# A Nanobody Against a Devosia Monooxygenase

A leucine in one of the target's loops stands out in this site, met by side chains from both the framework and the complementarity-determining regions (CDRs) of the starting nanobody. The target is an antibiotic biosynthesis monooxygenase from Devosia sp., possibly one domain of the full protein.

Target sequence: MSLEPVTIIARIAPKAGRTSQLREVLVAMVAPTNREAGCVVYNLHEHPGEDGPTYSFYEVWLSQAALDEHMKTAHVQGFIDRLEELVEGEIEIERIRLLNDN

Starting nanobody: EVQLVESGGGLVQTGDSLRLSCAASGSISDFKLIAWFRQAPGKQRELVARVQSDGDIGYADFAKVRFTISRDTAKQTVYLQMSSLRPEDTAVYYCAVFRREPLYWGQGTQVTVSS

Structure prediction before any mutation:
Amino acid sequence: MSLEPVTIIARIAPKAGRTSQLREVLVAMVAPTNREAGCVVYNLHEHPGEDGPTYSFYEVWLSQAALDEHMKTAHVQGFIDRLEELVEGEIEIERIRLLNDN
Amino acid sequence: EVQLVESGGGLVQTGDSLRLSCAASGSISDFKLIAWFRQAPGKQRELVARVQSDGDIGYADFAKVRFTISRDTAKQTVYLQMSSLRPEDTAVYYCAVFRREPLYWGQGTQVTVSS
């Protein structure tokens, strides 16, 4: 049981030839995700690289329950249905914790 | 250090309305969001509603119809207007603010709805 915010980084690499399609799908998730009541931060980043760009989300959720609800939304499920088509390998998710004192 | 003081709780009857207030001491101008949570006896604390610094408002599904969150920026106060209260709304209601991790919590205000 967690009563604390959850902070994650999700990293997503496009399949060869699918970069622009993946980018469009990822961008389309931003607005609806920010409207979720449990979403605090949902920022999409493009990472340049020698083999083309990859993507990441920096996300802060008010709780684990909020993140669980996010995973059930239509916008996330729509992306999940296209993972095999658009994404190389698996999405890499790291749970992180802020070390700066408030 | 931020201190949050909830007020406005009490004993009411089914169907009544109640307005909760959350007042912050110290500046909250740089907070990312302010939220109301509630915790019924023996249950996990759950989100009720939140307002972000840009004014964006969100509600848990159970709260969308009957509850309204609002903010008075000049008073550094956030309100939760609750209407058509039911016995299942009985809980301690907590105000929380997020600037960065972690959340900062108030001490809570008890709402009891009798049938």
């Amino acid at each position: 049981m967690s009563l604390e915010p959850v902070t994650i980084i999700a990293r997503i690499a496009p399949k060869a030839g699918r970069t622009s399609q993946l980018r469009e799908v990822l961008v389309a998730m931003v607005a609806p995700t920010n409207r979720e009541a449990g979403c605090v931060v949902y920022n999409l980043h493009e990472h340049p690289g020698e083999d083309g760009p990859t993507y990441s989300f920096y996300e802060v959720w008010l709780s684990q329950a909020a993140l669980d609800e996010h995973m059930k939304t239509a916008h996330v499920q729509g992306f999940i249905d296209r993972l095999e088509e658009l994404v190389e390998g698996e999405i890499e998710i790291e749970r992180i914790r802020l070390l700066n004192d408030n | 250090e931020v201190q949050l003081v909830e007020s406005g709780g009490g004993l009411v009857q089914t169907g009544d309305s109640l307005r909760l207030s959350c007042a912050a001491s110290g500046s909250i101008s740089d907070f990312k969001l302010i939220a109301w949570f509630r915790q019924a006896p023996g249950k996990q604390r759950e989100l009720v509603a939140r307002v972000q610094s840009d004014g964006d408002i969100g509600y848990a599904d159970f709260a969308k119809v009957r509850f309204t969150i609002s903010r008075d920026t000049a008073k550094q106060t956030v309100y939760l207007q609750m209407s058509s209260l039911r016995p299942e709304d009985t809980a301690v209601y907590y105000c929380a603010v997020f600037r960065r991790e972690p959340l900062y919590w108030g001490q809570g205000t008890q709402v009891t709805v009798s049938s």

All structures and binding effects here are computed, and only experiment could confirm them. Residues are numbered sequentially along each chain, without an antibody numbering scheme. Each step makes one substitution in the incumbent, the best design so far, and is judged against it.

## Step 1: R50P

R50P, in CDR2, brings a large predicted loss. The binder's Arg50 hydrogen-bonds to the backbone of target Asn34, Glu36 and Ala37, and packs against Ala37. Proline has neither the reach nor the donor groups for this role, and the variant cannot be placed reliably on the target.

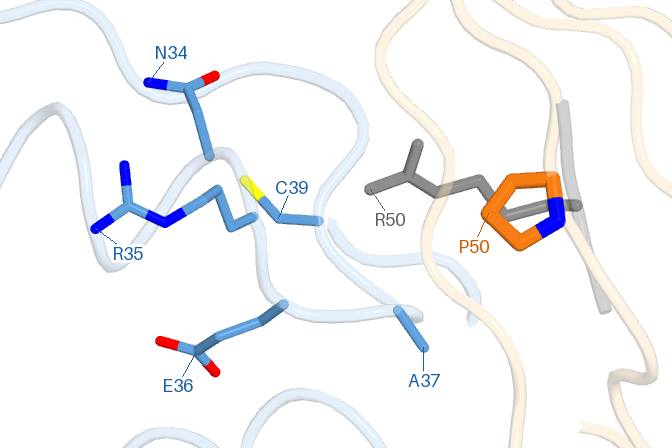
R50P near target Asn34, Glu36 and Ala37, with the old side chain gray, the new one orange and target residues blue. Here and below, any dashes link polar atoms that lie close in one sampled model; the text follows the consensus of the predictions, so the two can differ.

## Step 2: G58L

With G58L, also in CDR2, computed binding goes down. The binder's Gly58 only grazes target Ala37, and the leucine variant has no dependable pose. Crowding or backbone strain is possible, but so faint a contact does not explain the result.

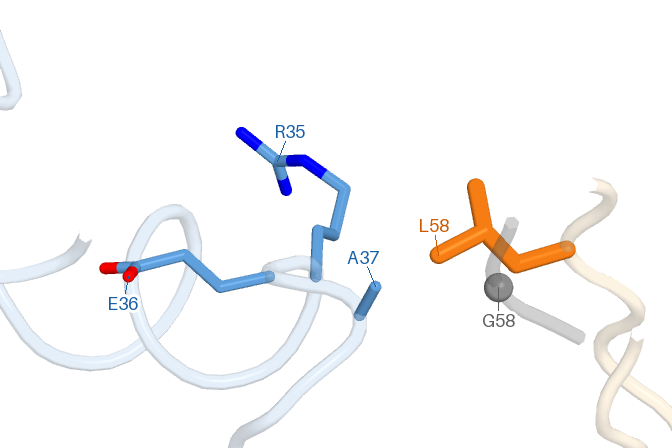
G58L beside target Arg35, Glu36 and Ala37.

## Step 3: L33R

L33R, in CDR1, sharply reduces predicted binding. The binder's Leu33 rests against target Val40 and Leu62, while the arginine variant's position is uncertain. These nonpolar neighbours probably offer nothing to compensate for burying a charge.

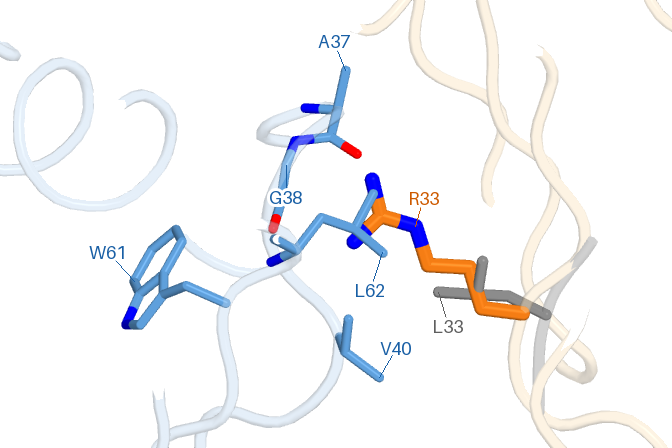
L33R laid onto the incumbent's pose, near target Val40 and Leu62.

## Step 4: L103P

The CDR3 substitution L103P gives a large predicted loss. The binder's Leu103 packs against target Pro5 and Leu62. No credible pose emerges with proline, which may both shorten the hydrophobic contact and distort the loop.

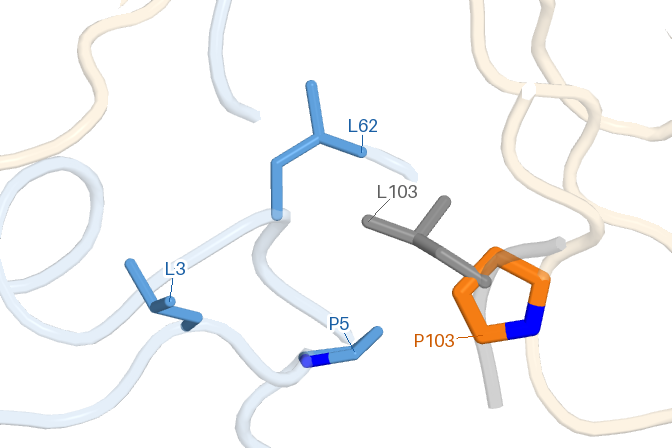
L103P overlaid on the incumbent's pose, with target Leu3, Pro5 and Leu62.

## Step 5: R50H

R50H lowers computed binding. Histidine can donate hydrogen bonds, but is probably too short to span the target backbone around Glu36 and Ala37 as arginine does. The variant's placement remains in doubt.

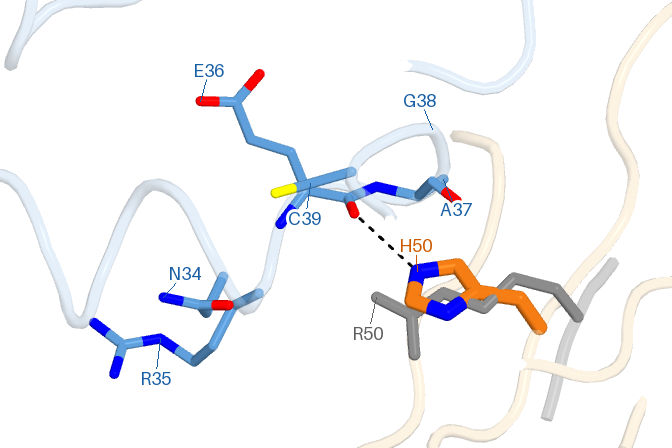
R50H facing the target segment from Asn34 to Cys39.

## Step 6: R50K

Predicted binding is reduced by R50K, again without a trustworthy pose. Lysine keeps the positive charge and much of the length, so charge alone seems insufficient. Arginine's flat guanidinium group can address several backbone carbonyls together, which a single amino group does less readily.

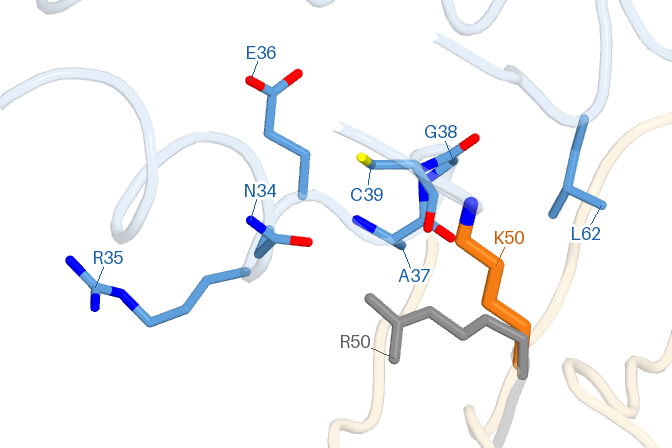
R50K laid onto the incumbent's pose, near target Asn34 to Cys39 and Leu62.

## Step 7: R100Q

R100Q, in CDR3, leaves predicted binding essentially unchanged. The binder's Arg100 packs against target Leu98, and glutamine does the same, suggesting that the charge is dispensable here. The starting design remains the incumbent.

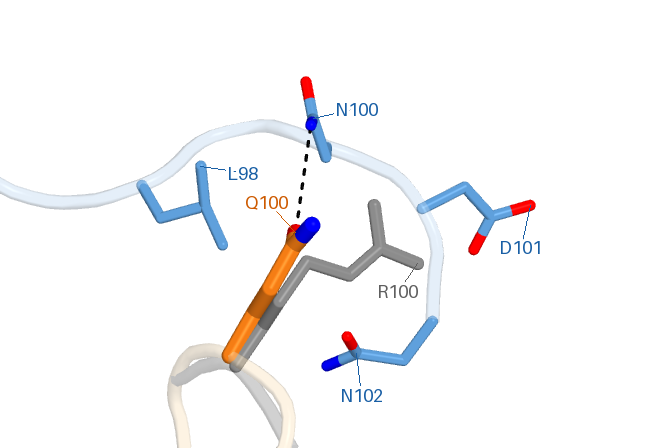
R100Q near target Leu98, Asn100, Asp101 and Asn102.

## Step 8: L103G

Under L103G, computed binding falls steeply. Glycine removes the side chain that covers target Pro5 and Leu62, and the complex can no longer be modelled with confidence. Since both flexible glycine and rigid proline fare badly, lost packing is the likelier common cause.

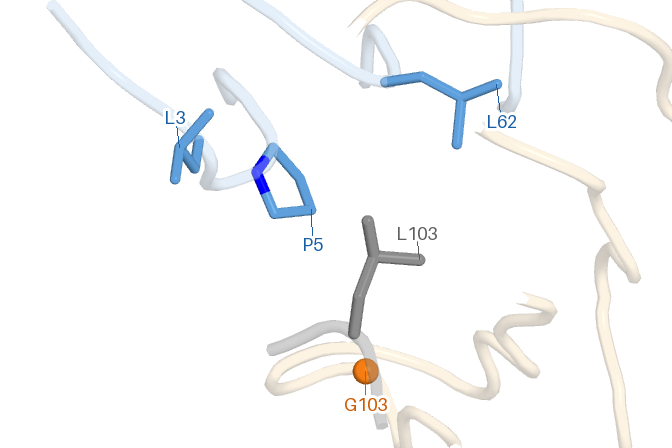
L103G overlaid on the incumbent's pose, with target Leu3, Pro5 and Leu62.

## Step 9: R50W

R50W produces a large predicted loss. A bulky indole with a lone donor replaces the arginine that bonds to the target backbone, and no reliable pose is found. Size evidently cannot stand in for arginine's hydrogen-bonding geometry.

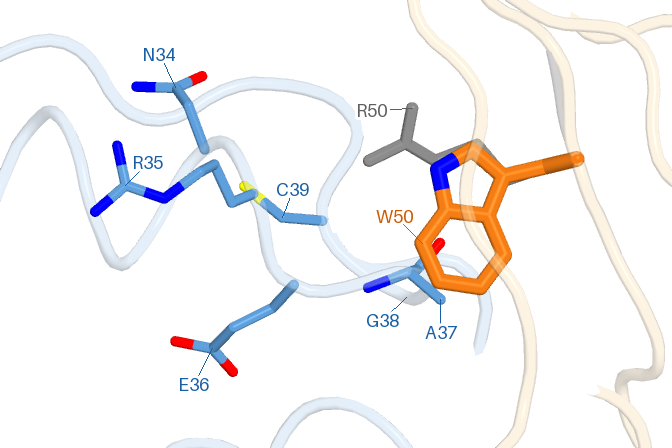
R50W laid onto the incumbent's pose, beside target Asn34 to Cys39.

## Step 10: R100L

Computed binding goes down with R100L. Leucine might seem a natural partner for target Leu98, which Arg100 contacts, yet the variant's pose is uncertain. Because glutamine is tolerated, the position may prefer a flexible side chain with a polar tip, though the contacts do not establish this.

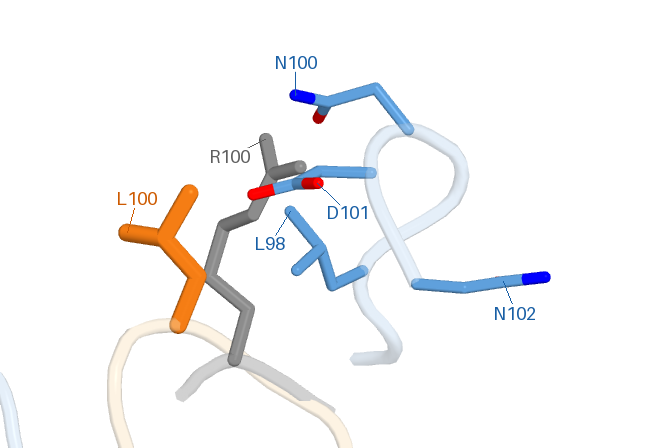
R100L near target Leu98, Asn100, Asp101 and Asn102.

## Step 11: P102R

P102R, in CDR3, yields a predicted gain. The binder's Pro102 has no persistent contact with the target, whereas arginine forms a salt bridge with Asp101, near the target's C-terminus.

The neighbouring binder residue Glu101 also gains packing against target Thr7 and a hydrogen bond to target Tyr58, while Arg50 loses its bond to the backbone of target Asn34. The benefit may therefore combine charge pairing with a better-seated CDR3. This variant becomes the incumbent.

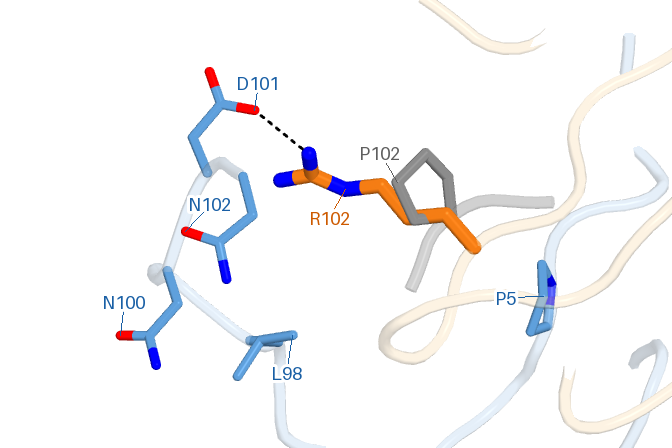
P102R with target Pro5, Leu98 and Asn100 to Asn102.

## Step 12: Q52F

Predicted binding is improved by Q52F, in CDR2. The binder's Gln52 hydrogen-bonds to the backbone of target Cys39; phenylalanine gives up that bond and packs against target Val40. Covering a nonpolar side chain appears to be worth more here than a polar bond that water could also supply. The new incumbent carries both P102R and Q52F.

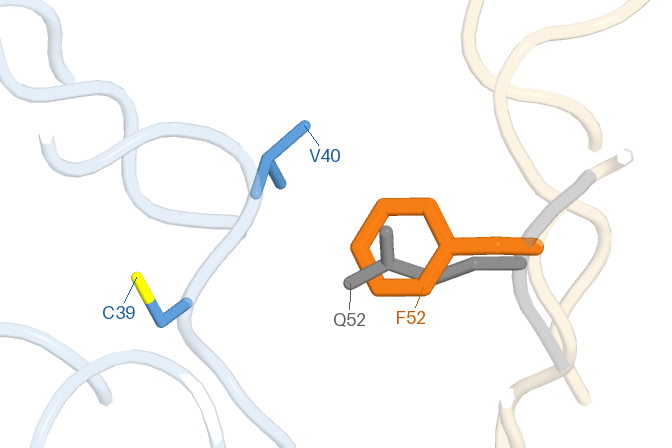
Q52F beside target Cys39 and Val40.

## Step 13: L33R

L33R, now tested in this new background, again causes a large predicted loss. In the incumbent, Leu33 packs against target Leu62, but arginine merely brushes target Val40. The binder's Lys32 also loses its packing on Val40, and Leu103 its packing on Leu62.

Arg50 gains bonds to the backbone of target Asn34 and Cys39, without making up the deficit. The charge seems to unsettle the hydrophobic cluster beyond its own position.

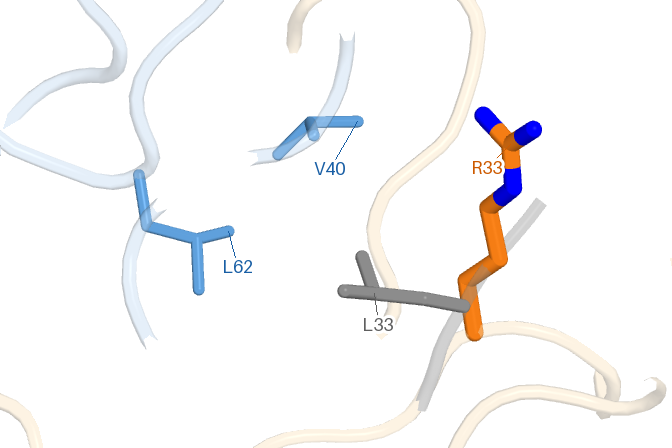
L33R between target Val40 and Leu62.

## Step 14: F52Y

F52Y drives computed binding sharply down. Tyrosine keeps the ring's packing against target Val40 and adds hydrogen bonds to the backbone of target Cys39 and Val40, so the contacts do not explain the loss. The hydroxyl may cost more to strip of water and accommodate than its bonds repay.

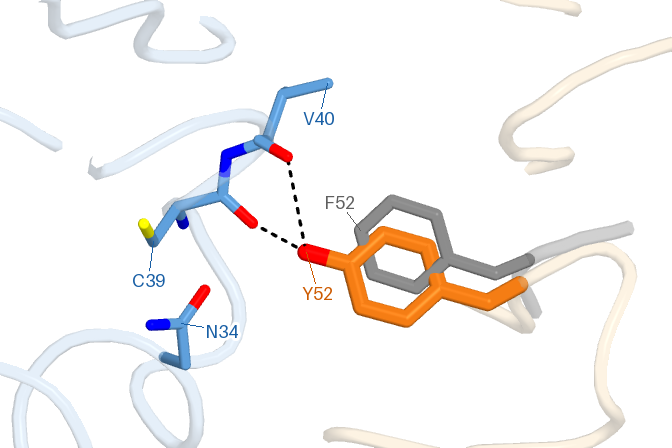
F52Y near target Asn34, Cys39 and Val40.

## Step 15: R102P

The reversion R102P reduces predicted binding. The salt bridge to target Asp101 disappears, and proline makes no lasting contact. The binder's Glu101 regains a bond to the backbone of target Leu98 but loses its packing on Thr7 and its bond to Tyr58. This largely mirrors step 11 and supports Arg102's contribution with Phe52 present.

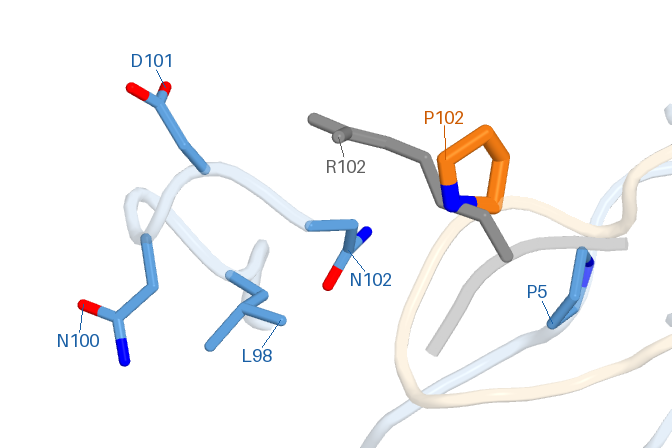
R102P with target Pro5, Leu98 and Asn100 to Asn102.

## Step 16: F52W

F52W results in a predicted loss. Tryptophan still packs against target Val40, but the binder's Lys32 no longer does, perhaps displaced by the larger ring. Of the residues tried at position 52, phenylalanine alone is wholly nonpolar, and it appears the best fit.

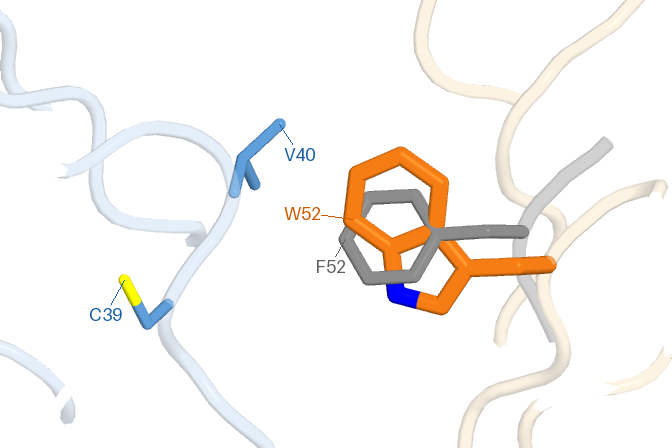
F52W beside target Cys39 and Val40.

## Step 17: F98H

With F98H, in CDR3, computed binding drops. The binder's Phe98 spans target Pro5, Val40 and Val60, while histidine retains only Val40. Arg102 picks up a bond to the backbone of target Leu98, but the smaller, more polar ring probably leaves the hydrophobic patch poorly covered.

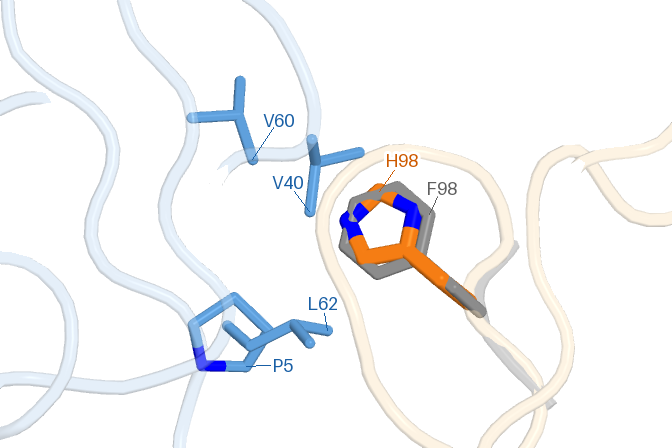
F98H among target Pro5, Val40, Val60 and Leu62.

## Step 18: L103Q

L103Q carries a large predicted loss. Glutamine still packs against target Pro5, but exchanges leucine's packing on target Leu62 for a hydrogen bond to that residue's backbone. Arg102 adds bonds to the backbone of target Leu98 and Asn100. As with proline and glycine, the likely cost is the missing hydrophobic contact with Leu62.

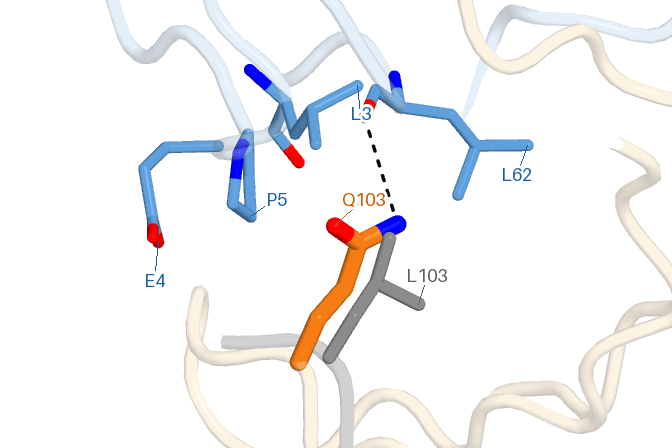
L103Q near target Leu3, Glu4, Pro5 and Leu62.

## The final design

The best design overall is the incumbent from step 12, combining Q52F and P102R. It shows a large predicted gain over the start, and its interface is modelled with moderate confidence.

Final nanobody: EVQLVESGGGLVQTGDSLRLSCAASGSISDFKLIAWFRQAPGKQRELVARVFSDGDIGYADFAKVRFTISRDTAKQTVYLQMSSLRPEDTAVYYCAVFRRERLYWGQGTQVTVSS

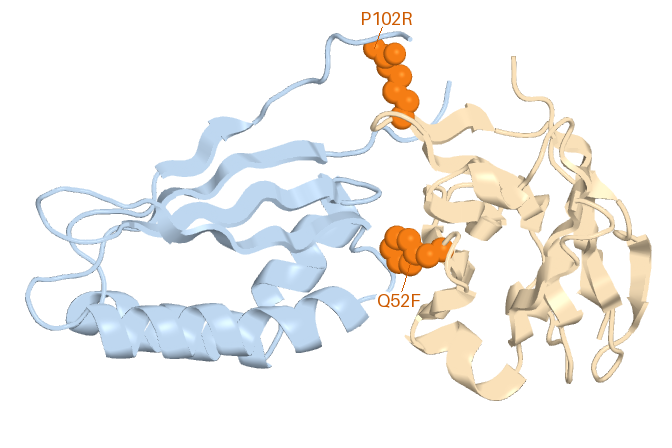
The final complex, with the target pale blue, the binder pale orange and the side chains that differ from the start as orange spheres.

## What the target wants from a binder

The predictions favor close, nonpolar coverage of target Pro5, Val40, Val60 and Leu62. The binder provides it through leucines at 33 and 103 and phenylalanines at 52 and 98. Its framework residues Phe37 and Leu47 also pack against Leu62, though no step tests them.

Around this patch, the predictions favor specific polar partners: binder Arg50 for the target backbone at Glu36 and Ala37, and binder Arg102 for target Asp101. The binder's Glu101, also untested, bonds to target Thr7 and Tyr58. Binder position 100 accepts arginine or glutamine in the starting background.

The computed results argue against charge at binder position 33, a polar or enlarged ring at 52, histidine at 98, and small or polar residues at 103. They also disfavor leucine at 58 or 100, and every replacement tried for Arg50. On this surface, extra hydrogen bonds to the target backbone are not predicted to make up for lost hydrophobic packing.